# Shaping a nanobody against a mycobacterial acyl carrier protein

The target is acyl carrier protein from Mycobacteriaceae: MDETQSNSNLPEGTQPAGAPAPRPDLTVAEMREWLRKAVATATSQSPDAIDETTPLIELGLSSRDAVAMASDIEDLTGVTLTATVLFRHPTIESLATVIIEGEPEPPSTDDEDWSRTAT

The starting nanobody, numbered sequentially rather than by an antibody scheme: QVQLQESGGGLVQAGGSLRLSCAASGNISRKYVMGWYRQAPGKEREFVASITYGGVTRYADSVKGRFTISRDNAKNTVYLQMNSLKPEDTAVYYCAVLRTTVYGGREYVGYWGQGTQVTVSS

Here is the predicted structure of the unmutated complex.
């Protein structure tokens, strides 16, 4: 019925069900470890050398590797990563936490938010 | 356009098992999560389980330990193994393709299947 999206056909403005978000079977610790390994591989370092509190842009990732890593995170977790999310949570520690635990939705004045076009 | 075809529903006695399948036709982005919702008579549609391309699962508390979701990415097919079924599991089960965000675990359903009836008799 709704043909406004190209081949995605995700309904625009669809609100989530009122049920609490289910917790994934991936823990924050596991997500942090995954991220450390991904960065270590991309930078040819030991995972133990990666500082989880350093912003990702400062860890020596090329732009190409950063884009590839973001895509891999989305494939693994299903979580849509926007530039806003990455700027607000720029470290392995903070990004892993928000991916697994989520964060409160911003006030409703963000009705014109890019989430509408994601459908 | 994506079409979702469920199968495997039916009538089963309490304590029994069923396995649901859902095959997706068309191209589904790896960003999309596949999962199951259900709707019992007189109730709103509720989340049951989901699985990402990479294999990360989520379950409603009411089904944890009894239901197992799995996915064959090559076939764009998701399965729901339902064990230890209870009468309260009686519902129409809908396959879904969805996306999620970091905001409160928000899930946006882009495609629904037609549903398959599961009836658990006592």
């Amino acid at each position: 019925m709704d043909e406004t999206q190209s081949n995605s056909n995700l309904p625009e403005g669809t609100q989530p069900a009122g049920a609490p978000a289910p917790r994934p079977d991936l823990t924050v610790a596991e997500m942090r470890e995954w991220l450390r390994k991904a960065v270590a591989t991309a930078t040819s370092q030991s995972p133990d050398a990666i500082d989880e509190t350093t912003p990702l842009i400062e860890l020596g990732l090329s732009s190409r590797d950063a884009v590839a890593m973001a895509s891999d995170i989305e494939d693994l977790t299903g979580v849509t990563l926007t530039a806003t999310v990455l700027f607000r949570h720029p470290t392995i520690e903070s990004l892993a936490t928000v991916i697994i635990e989520g964060e409160p939705e911003p006030p409703s004045t963000d009705d014109e938010d890019w989430s509408r076009t994601a459908t | 356009q994506v079409q979702l075809q469920e199968s495997g529903g039916g009538l089963v006695q309490a304590g029994g098992s069923l396995r649901l399948s859902c095959a997706a036709s068309g191209n589904i982005s790896r960003k999309y999560v596949m999962g199951w919702y259900r709707q019992a008579p007189g109730k709103e549609r509720e989340f049951v389980a989901s699985i990402t391309y990479g294999g990360v699962t989520r379950y409603a508390d009411s089904v944890k330990g009894r239901f197992t979701i799995s996915r064959d990415n090559a076939k764009n097919t998701v399965y729901l193994q339902m064990n230890s079924l209870k009468p309260e599991d009686t519902a129409v089960y809908y396959c879904a393709v969805l996306r999620t965000t970091v905001y409160g675990g928000r899930e946006y359903v882009g495609y629904w299947g037609q549903g398959t009836q599961v009836t658990v008799s006592s």

All structures and binding outcomes here are computational predictions, and none has been measured.

## CDR1 and CDR3 at the target's glutamates

For the Lys31Arg/Arg106Glu/Tyr108Ser variant, predicted affinity falls sharply relative to the starting design, our first incumbent. The binder's Lys31 (CDR1) and Arg106 (CDR3) normally form salt bridges with target Glu74 and Glu105, while its Tyr108 (CDR3) rests on target Thr14. The candidate has no reliable pose, and any of the three mutations could be responsible.

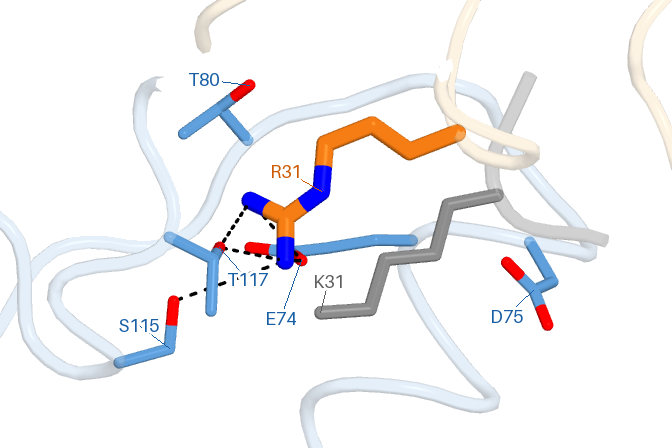
Lys31Arg near target Glu74 and Asp75, with the old side chain gray, the new one orange and target residues blue. Only one of the repeated predictions is pictured each time, with dashes for its possible hydrogen bonds; some don't hold up in repeat predictions, and the text doesn't count them.

The predicted effect of Arg106Glu alone is strongly detrimental. Again no dependable pose emerges. Reversing the charge probably turns the attraction to target Glu105 into repulsion, which could by itself account for the previous result.

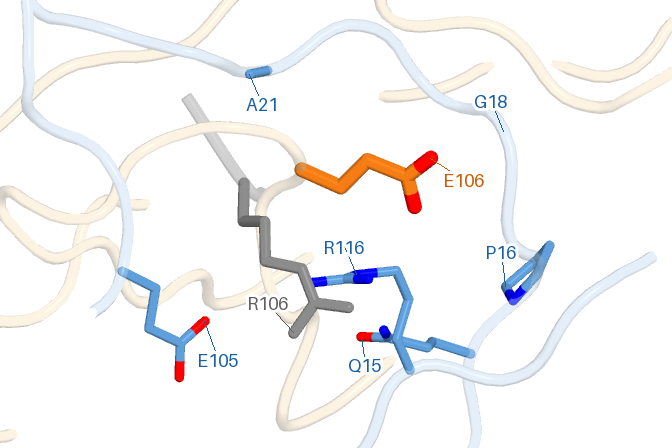
Arg106Glu with target Gln15, Ala21 and Glu105.

## Around target Val79 and Thr80

Given Thr100Ile, the model would expect essentially unaltered binding. Both side chains at this CDR3 position lie against target Val79, and the backbone keeps its hydrogen bonds to target Thr80. Isoleucine also reaches target Arg23. As the pose shifts, binder Tyr37 and Arg58 gain hydrogen bonds while Thr57 and Arg99 lose theirs, perhaps an even trade. The incumbent stays.

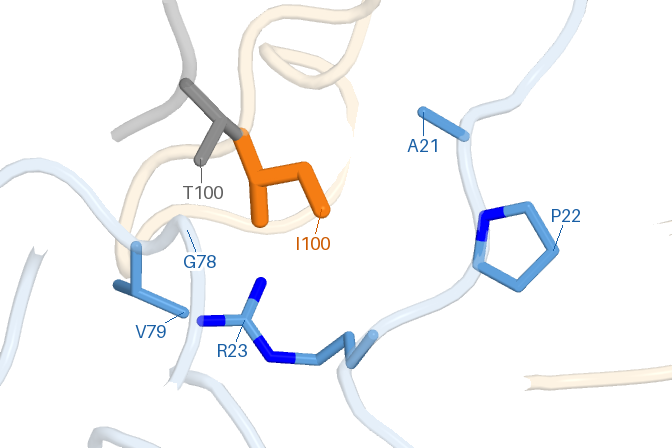
Thr100Ile with target Arg23, Gly78 and Val79.

Think of Tyr32Lys/Thr100Gln/Gly105Asn as a predicted downgrade to binding. In the incumbent, Tyr32 (CDR1) leans on target Leu10, Thr100 meets target Val79, and Gly105 (CDR3) grazes target Ala21. Lysine and glutamine may suit those nonpolar neighbors poorly, but the candidate's placement is too uncertain to tell.

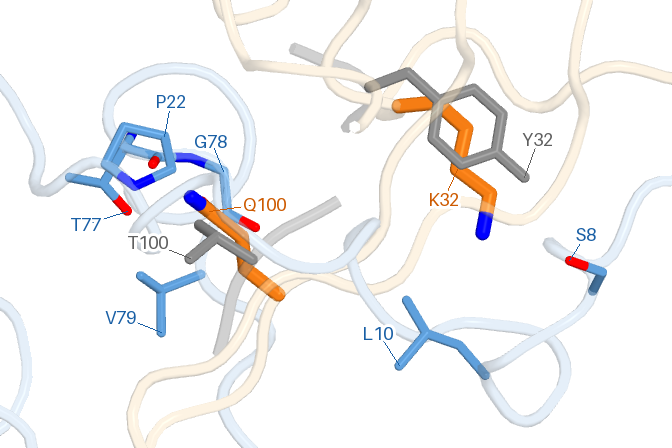
Thr100Gln and Tyr32Lys with target Leu10, Gly78 and Val79.

## CDR2 and the base of CDR3

For the Gly54Asp/Thr57His/Tyr111Trp variant, predicted affinity drops steeply. In CDR2, Gly54 originally makes a backbone hydrogen bond with target Asp75, and Thr57 bonds to target Asp25. At the end of CDR3, Tyr111 bonds to the backbone of target Asn9. No convincing complex forms in the model. Putting one aspartate beside another is a plausible problem, though this candidate cannot isolate it.

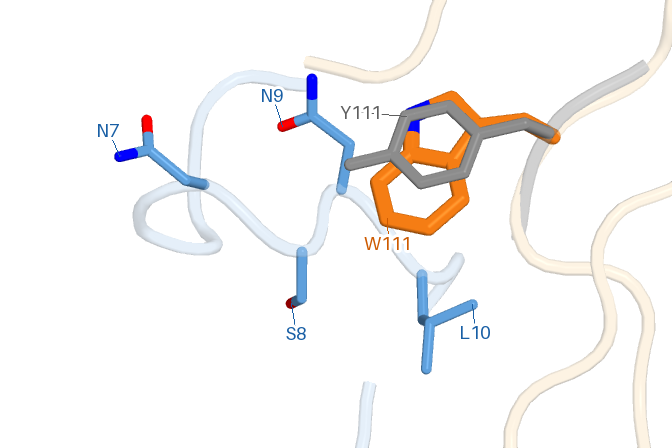
Tyr111Trp, laid onto the earlier design's pose, with target Ser8, Asn9 and Leu10.

The computed effect of Arg99Phe on binding is severely detrimental. This CDR3 arginine hydrogen-bonds to target Thr80, which a phenyl ring cannot do, and the model finds no trustworthy pose. Yet Thr100Ile loses that same bond without an overall penalty, so arginine's charge or flexibility may matter too.

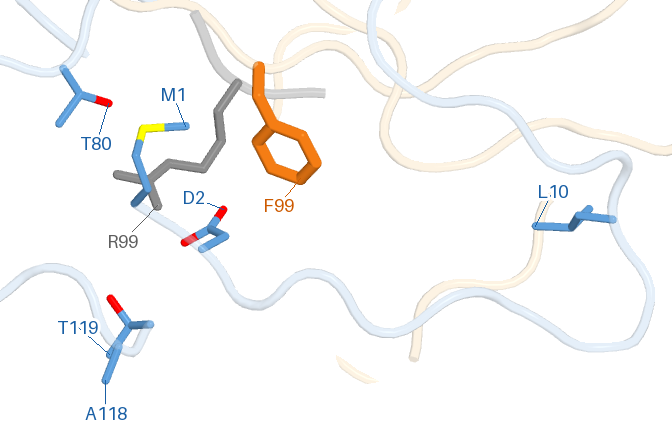
Arg99Phe with target Leu10 and Thr80.

Given Val97Ile, the model would expect diminished binding. Val97 sits at the base of CDR3 with no persistent target contact, so the contacts do not explain the result or the candidate's uncertain pose. The extra bulk might disturb how the loop is supported.

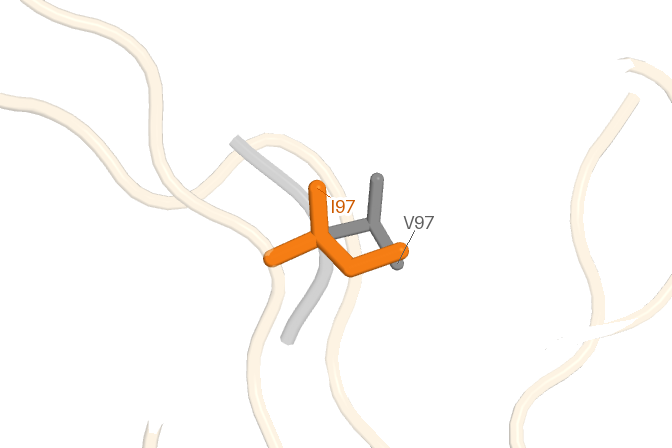
Val97Ile, with no target residue close enough to be drawn.

## The tip of CDR3

Think of Tyr103Arg as a major predicted downgrade. The binder's tyrosine hydrogen-bonds to target Arg88 and lies across target Glu103, Glu105 and Pro106. Arginine might seem a match for the glutamates, but it gives up the aromatic ring and brings positive charge near Arg88. The model cannot place this candidate with confidence.

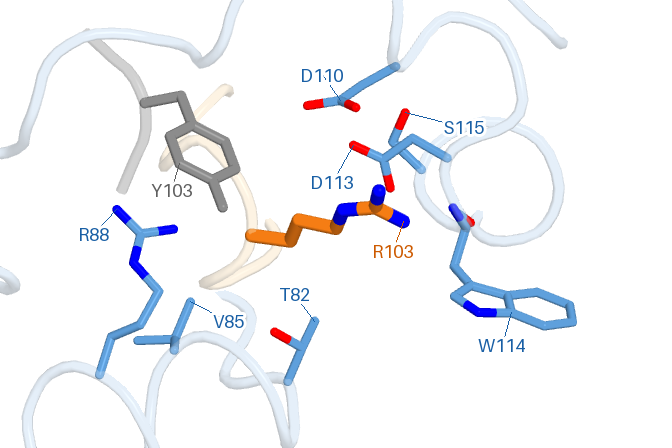
Tyr103Arg, laid onto the earlier design's pose, with target Val85 and Arg88.

For the Gly54Phe/Arg99Thr/Arg106Phe variant, predicted affinity falls a long way, and no pose is dependable. The mutations add bulk at the backbone contact with target Asp75 and remove the arginines that engage target Thr80 and Glu105. Their individual costs cannot be separated.

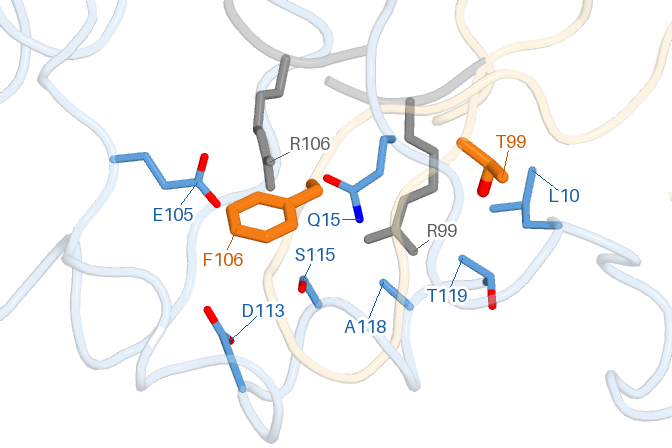
Arg106Phe and Arg99Thr, laid onto the earlier design's pose, with target Leu10, Gln15 and Glu105.

The predicted effect of Gly105His on binding is about neutral. Where glycine only brushes target Ala21, histidine makes a backbone hydrogen bond with it, touches target Pro24 and Ile100, and bonds to the latter's backbone. The shifted pose adds contacts elsewhere too. More contacts do not guarantee a better prediction, and the starting design remains the incumbent.

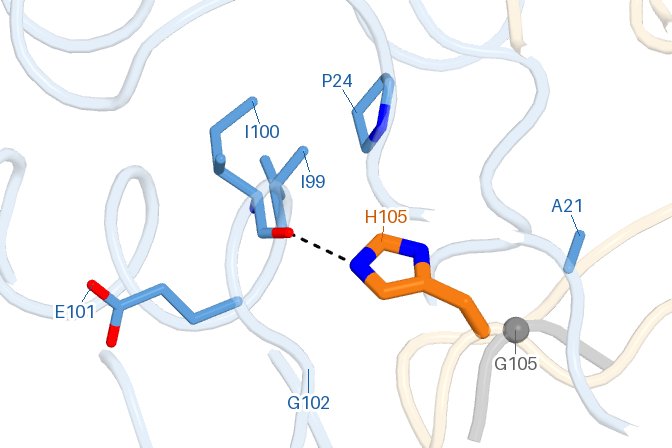
Gly105His with target Ala21, Pro24 and Ile100.

Given Thr100Ile/Gly104Arg/Gly110Asp, the model would expect improved binding, and this candidate becomes the incumbent with all three CDR3 mutations. Binder Ile100 preserves the contacts with target Val79 and Thr80. Arg104 keeps glycine's backbone bond to target Glu103, packs against target Gly102 and Glu103, and adds hydrogen bonds to the backbones of target Glu101 and Gly102. Asp110 has no lasting contact, whereas glycine skimmed target Leu10 and Pro11.

The pose moves, giving binder Thr101 a bond to target Arg23 and costing Thr57 its bonds to target Asp25. A long, positive hydrogen-bond donor makes chemical sense on this acidic stretch, but Arg104 is never tested alone, so the credit belongs to the trio.

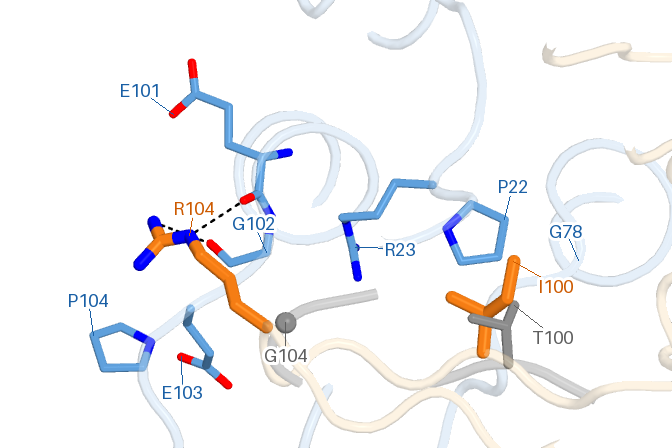
Thr100Ile and Gly104Arg with target Arg23, Gly78, Glu101, Gly102 and Glu103.

## CDR2 and CDR3 across the binding face

Think of Asn27Gly/Thr52Ser/Gly54Asn as a large predicted downgrade from the new incumbent. Asn27 (CDR1) has no regular target partner, but Thr52 (CDR2) bonds to the backbone of target Leu76 and nestles against Leu76 and Thr77. Serine removes a methyl group there, while asparagine may crowd the approach to target Asp75. With no credible pose, both explanations remain guesses.

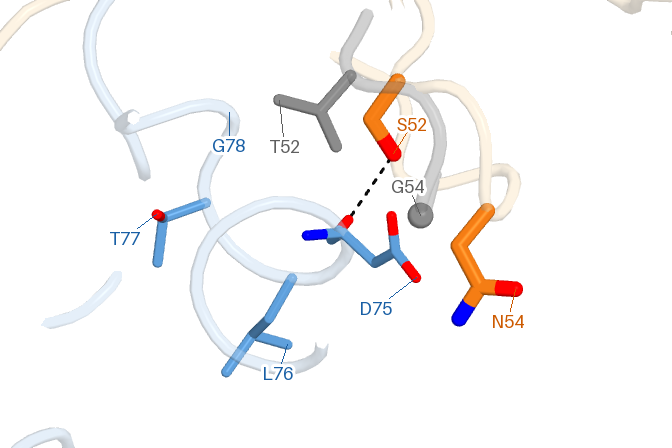
Thr52Ser and Gly54Asn with target Asp75, Leu76 and Thr77.

For the Tyr103Arg variant of this incumbent, predicted affinity falls. This time there is a pose to inspect, and it has shifted. Arginine only skims target Glu103, giving up tyrosine's contacts with target Arg88, Glu105 and Pro106. Binder Ile100, Arg104 and Arg106 also lose contacts, suggesting that the ring helps seat the whole loop.

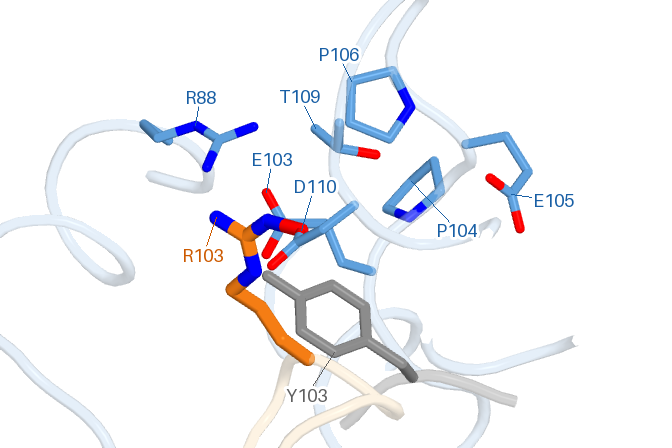
Tyr103Arg with target Arg88, Glu103, Glu105 and Pro106.

The computed effect of Thr57Trp on binding is detrimental. By now this CDR2 threonine has only a glancing contact with target Asp25. Tryptophan reaches target Gln15, Pro22 and Arg23, but the nanobody adopts a different pose, which apparently gives up more than the large ring gains.

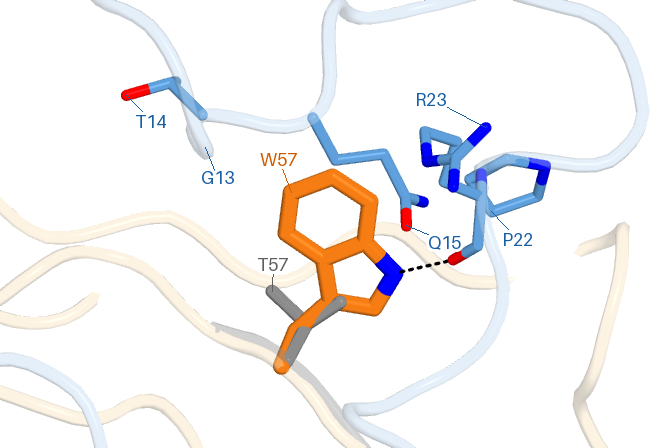
Thr57Trp, with the old binder laid onto the new pose, near target Gln15, Pro22 and Arg23.

Given Gly54His, the model would expect greatly diminished binding. With no other mutation involved, the loss of a reliable pose points to position 54 itself. Glycine's backbone bond to target Asp75 may need a close approach, or a loop conformation that other residues adopt poorly.

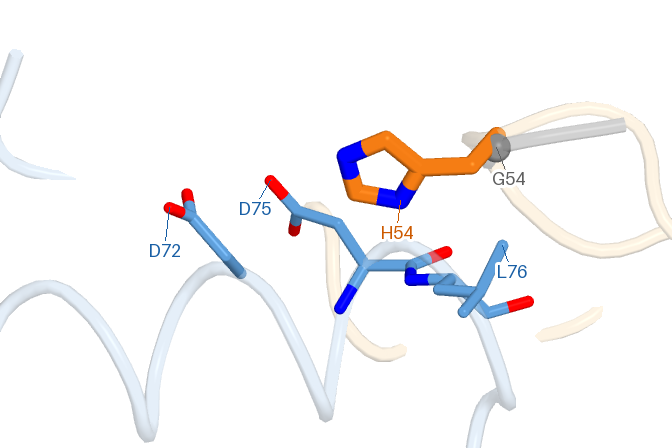
Gly54His, laid onto the earlier design's pose, with target Asp72, Asp75 and Leu76.

Think of Gly54Tyr as another steep predicted downgrade, likewise without a clear pose. Acidic, polar and aromatic replacements have now all fared badly, although only histidine and tyrosine appear alone. That pattern fits a lack of room beside target Asp75.

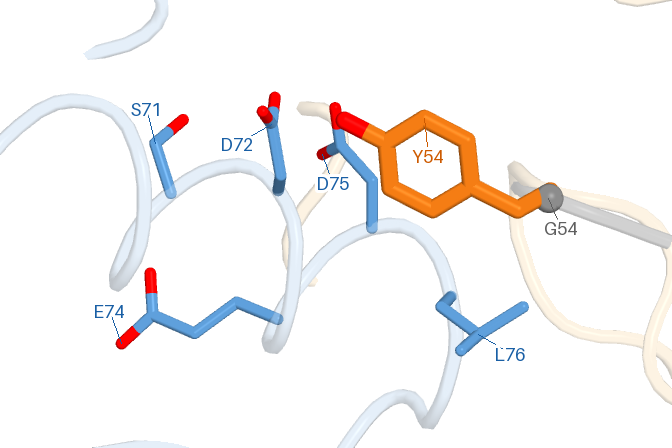
Gly54Tyr, laid onto the earlier design's pose, with target Glu74, Asp75 and Leu76.

For the Ile100Leu/Arg104Pro/Arg106Glu variant, predicted affinity plunges and the placement becomes uncertain. Leucine changes the shape facing target Val79. Proline removes both the arginine side chain and the backbone NH beside target Glu103. The charge reversal at target Glu105 is already costly alone, so this says little about the other two mutations.

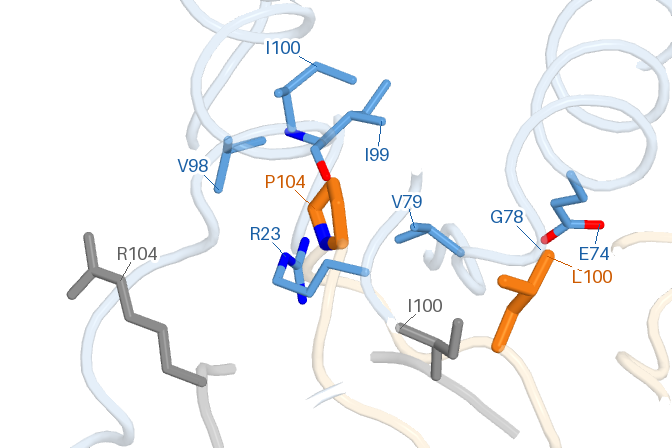
Ile100Leu and Arg104Pro, laid onto the earlier design's pose, with target Arg23, Gly78 and Val79.

The predicted effect of Leu98Phe on binding is favorable, and the mutation is carried forward. This CDR3 leucine has no consistent target contact, whereas phenylalanine reaches target Ala21 and Pro22, small nonpolar residues that suit a flat ring. As the pose adjusts, binder Ile100 gains contacts with target Arg23 and Gly78, including a backbone bond to Gly78. It loses one bond to target Thr80, and binder Val33 leaves Gly78. The new packing seems to outweigh those losses.

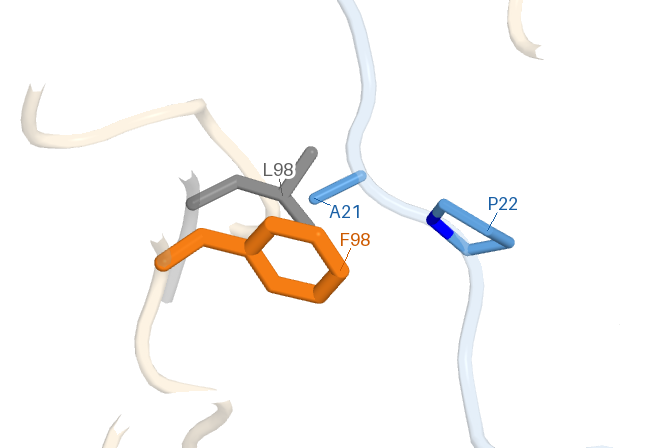
Leu98Phe with target Ala21 and Pro22.

## The assembled interface

The best design overall carries Leu98Phe/Thr100Ile/Gly104Arg/Gly110Asp: QVQLQESGGGLVQAGGSLRLSCAASGNISRKYVMGWYRQAPGKEREFVASITYGGVTRYADSVKGRFTISRDNAKNTVYLQMNSLKPEDTAVYYCAVFRITVYRGREYVDYWGQGTQVTVSS

It is predicted to bind far better than the starting nanobody, with moderate confidence in the modelled interface.

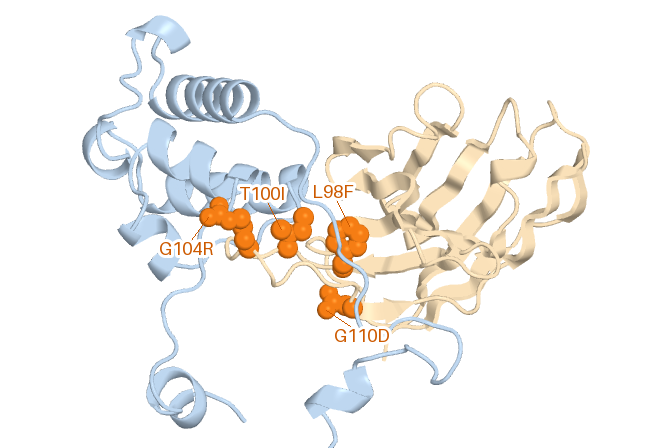
The whole final complex, with the target pale blue, the binder pale orange and side chains that differ from the start as orange spheres.

## What this target wants

The predictions favor a binder that pairs with exposed target backbone and supplies well-placed positive charge. In CDR3, that means Arg106 opposite target Glu105 and the aromatic Tyr103 across target Glu103, Glu105 and Pro106. Arg104 fits along target Glu101 to Glu103, though its benefit is seen only in combination. Binder Val102 adds nonpolar packing on target Val85 and Val98. Position 100 accepts threonine or isoleucine beside target Val79, and phenylalanine at 98 is favored for reaching target Ala21 and Pro22.

In CDR2, the predictions favor glycine at 54, against target Asp75, with Thr52 alongside on target Leu76. Binder Arg30, Lys31 and Arg58 form modelled salt bridges to target Asp75, Glu74 and Asp25, though none is tested alone.

The mutations to avoid, by these predictions, are a bulky side chain at binder position 54, negative charge at 106, arginine at 103, phenylalanine at 99, tryptophan at 57 and isoleucine at 97. Added contacts seem most useful when the existing backbone pairing and charge matches largely survive.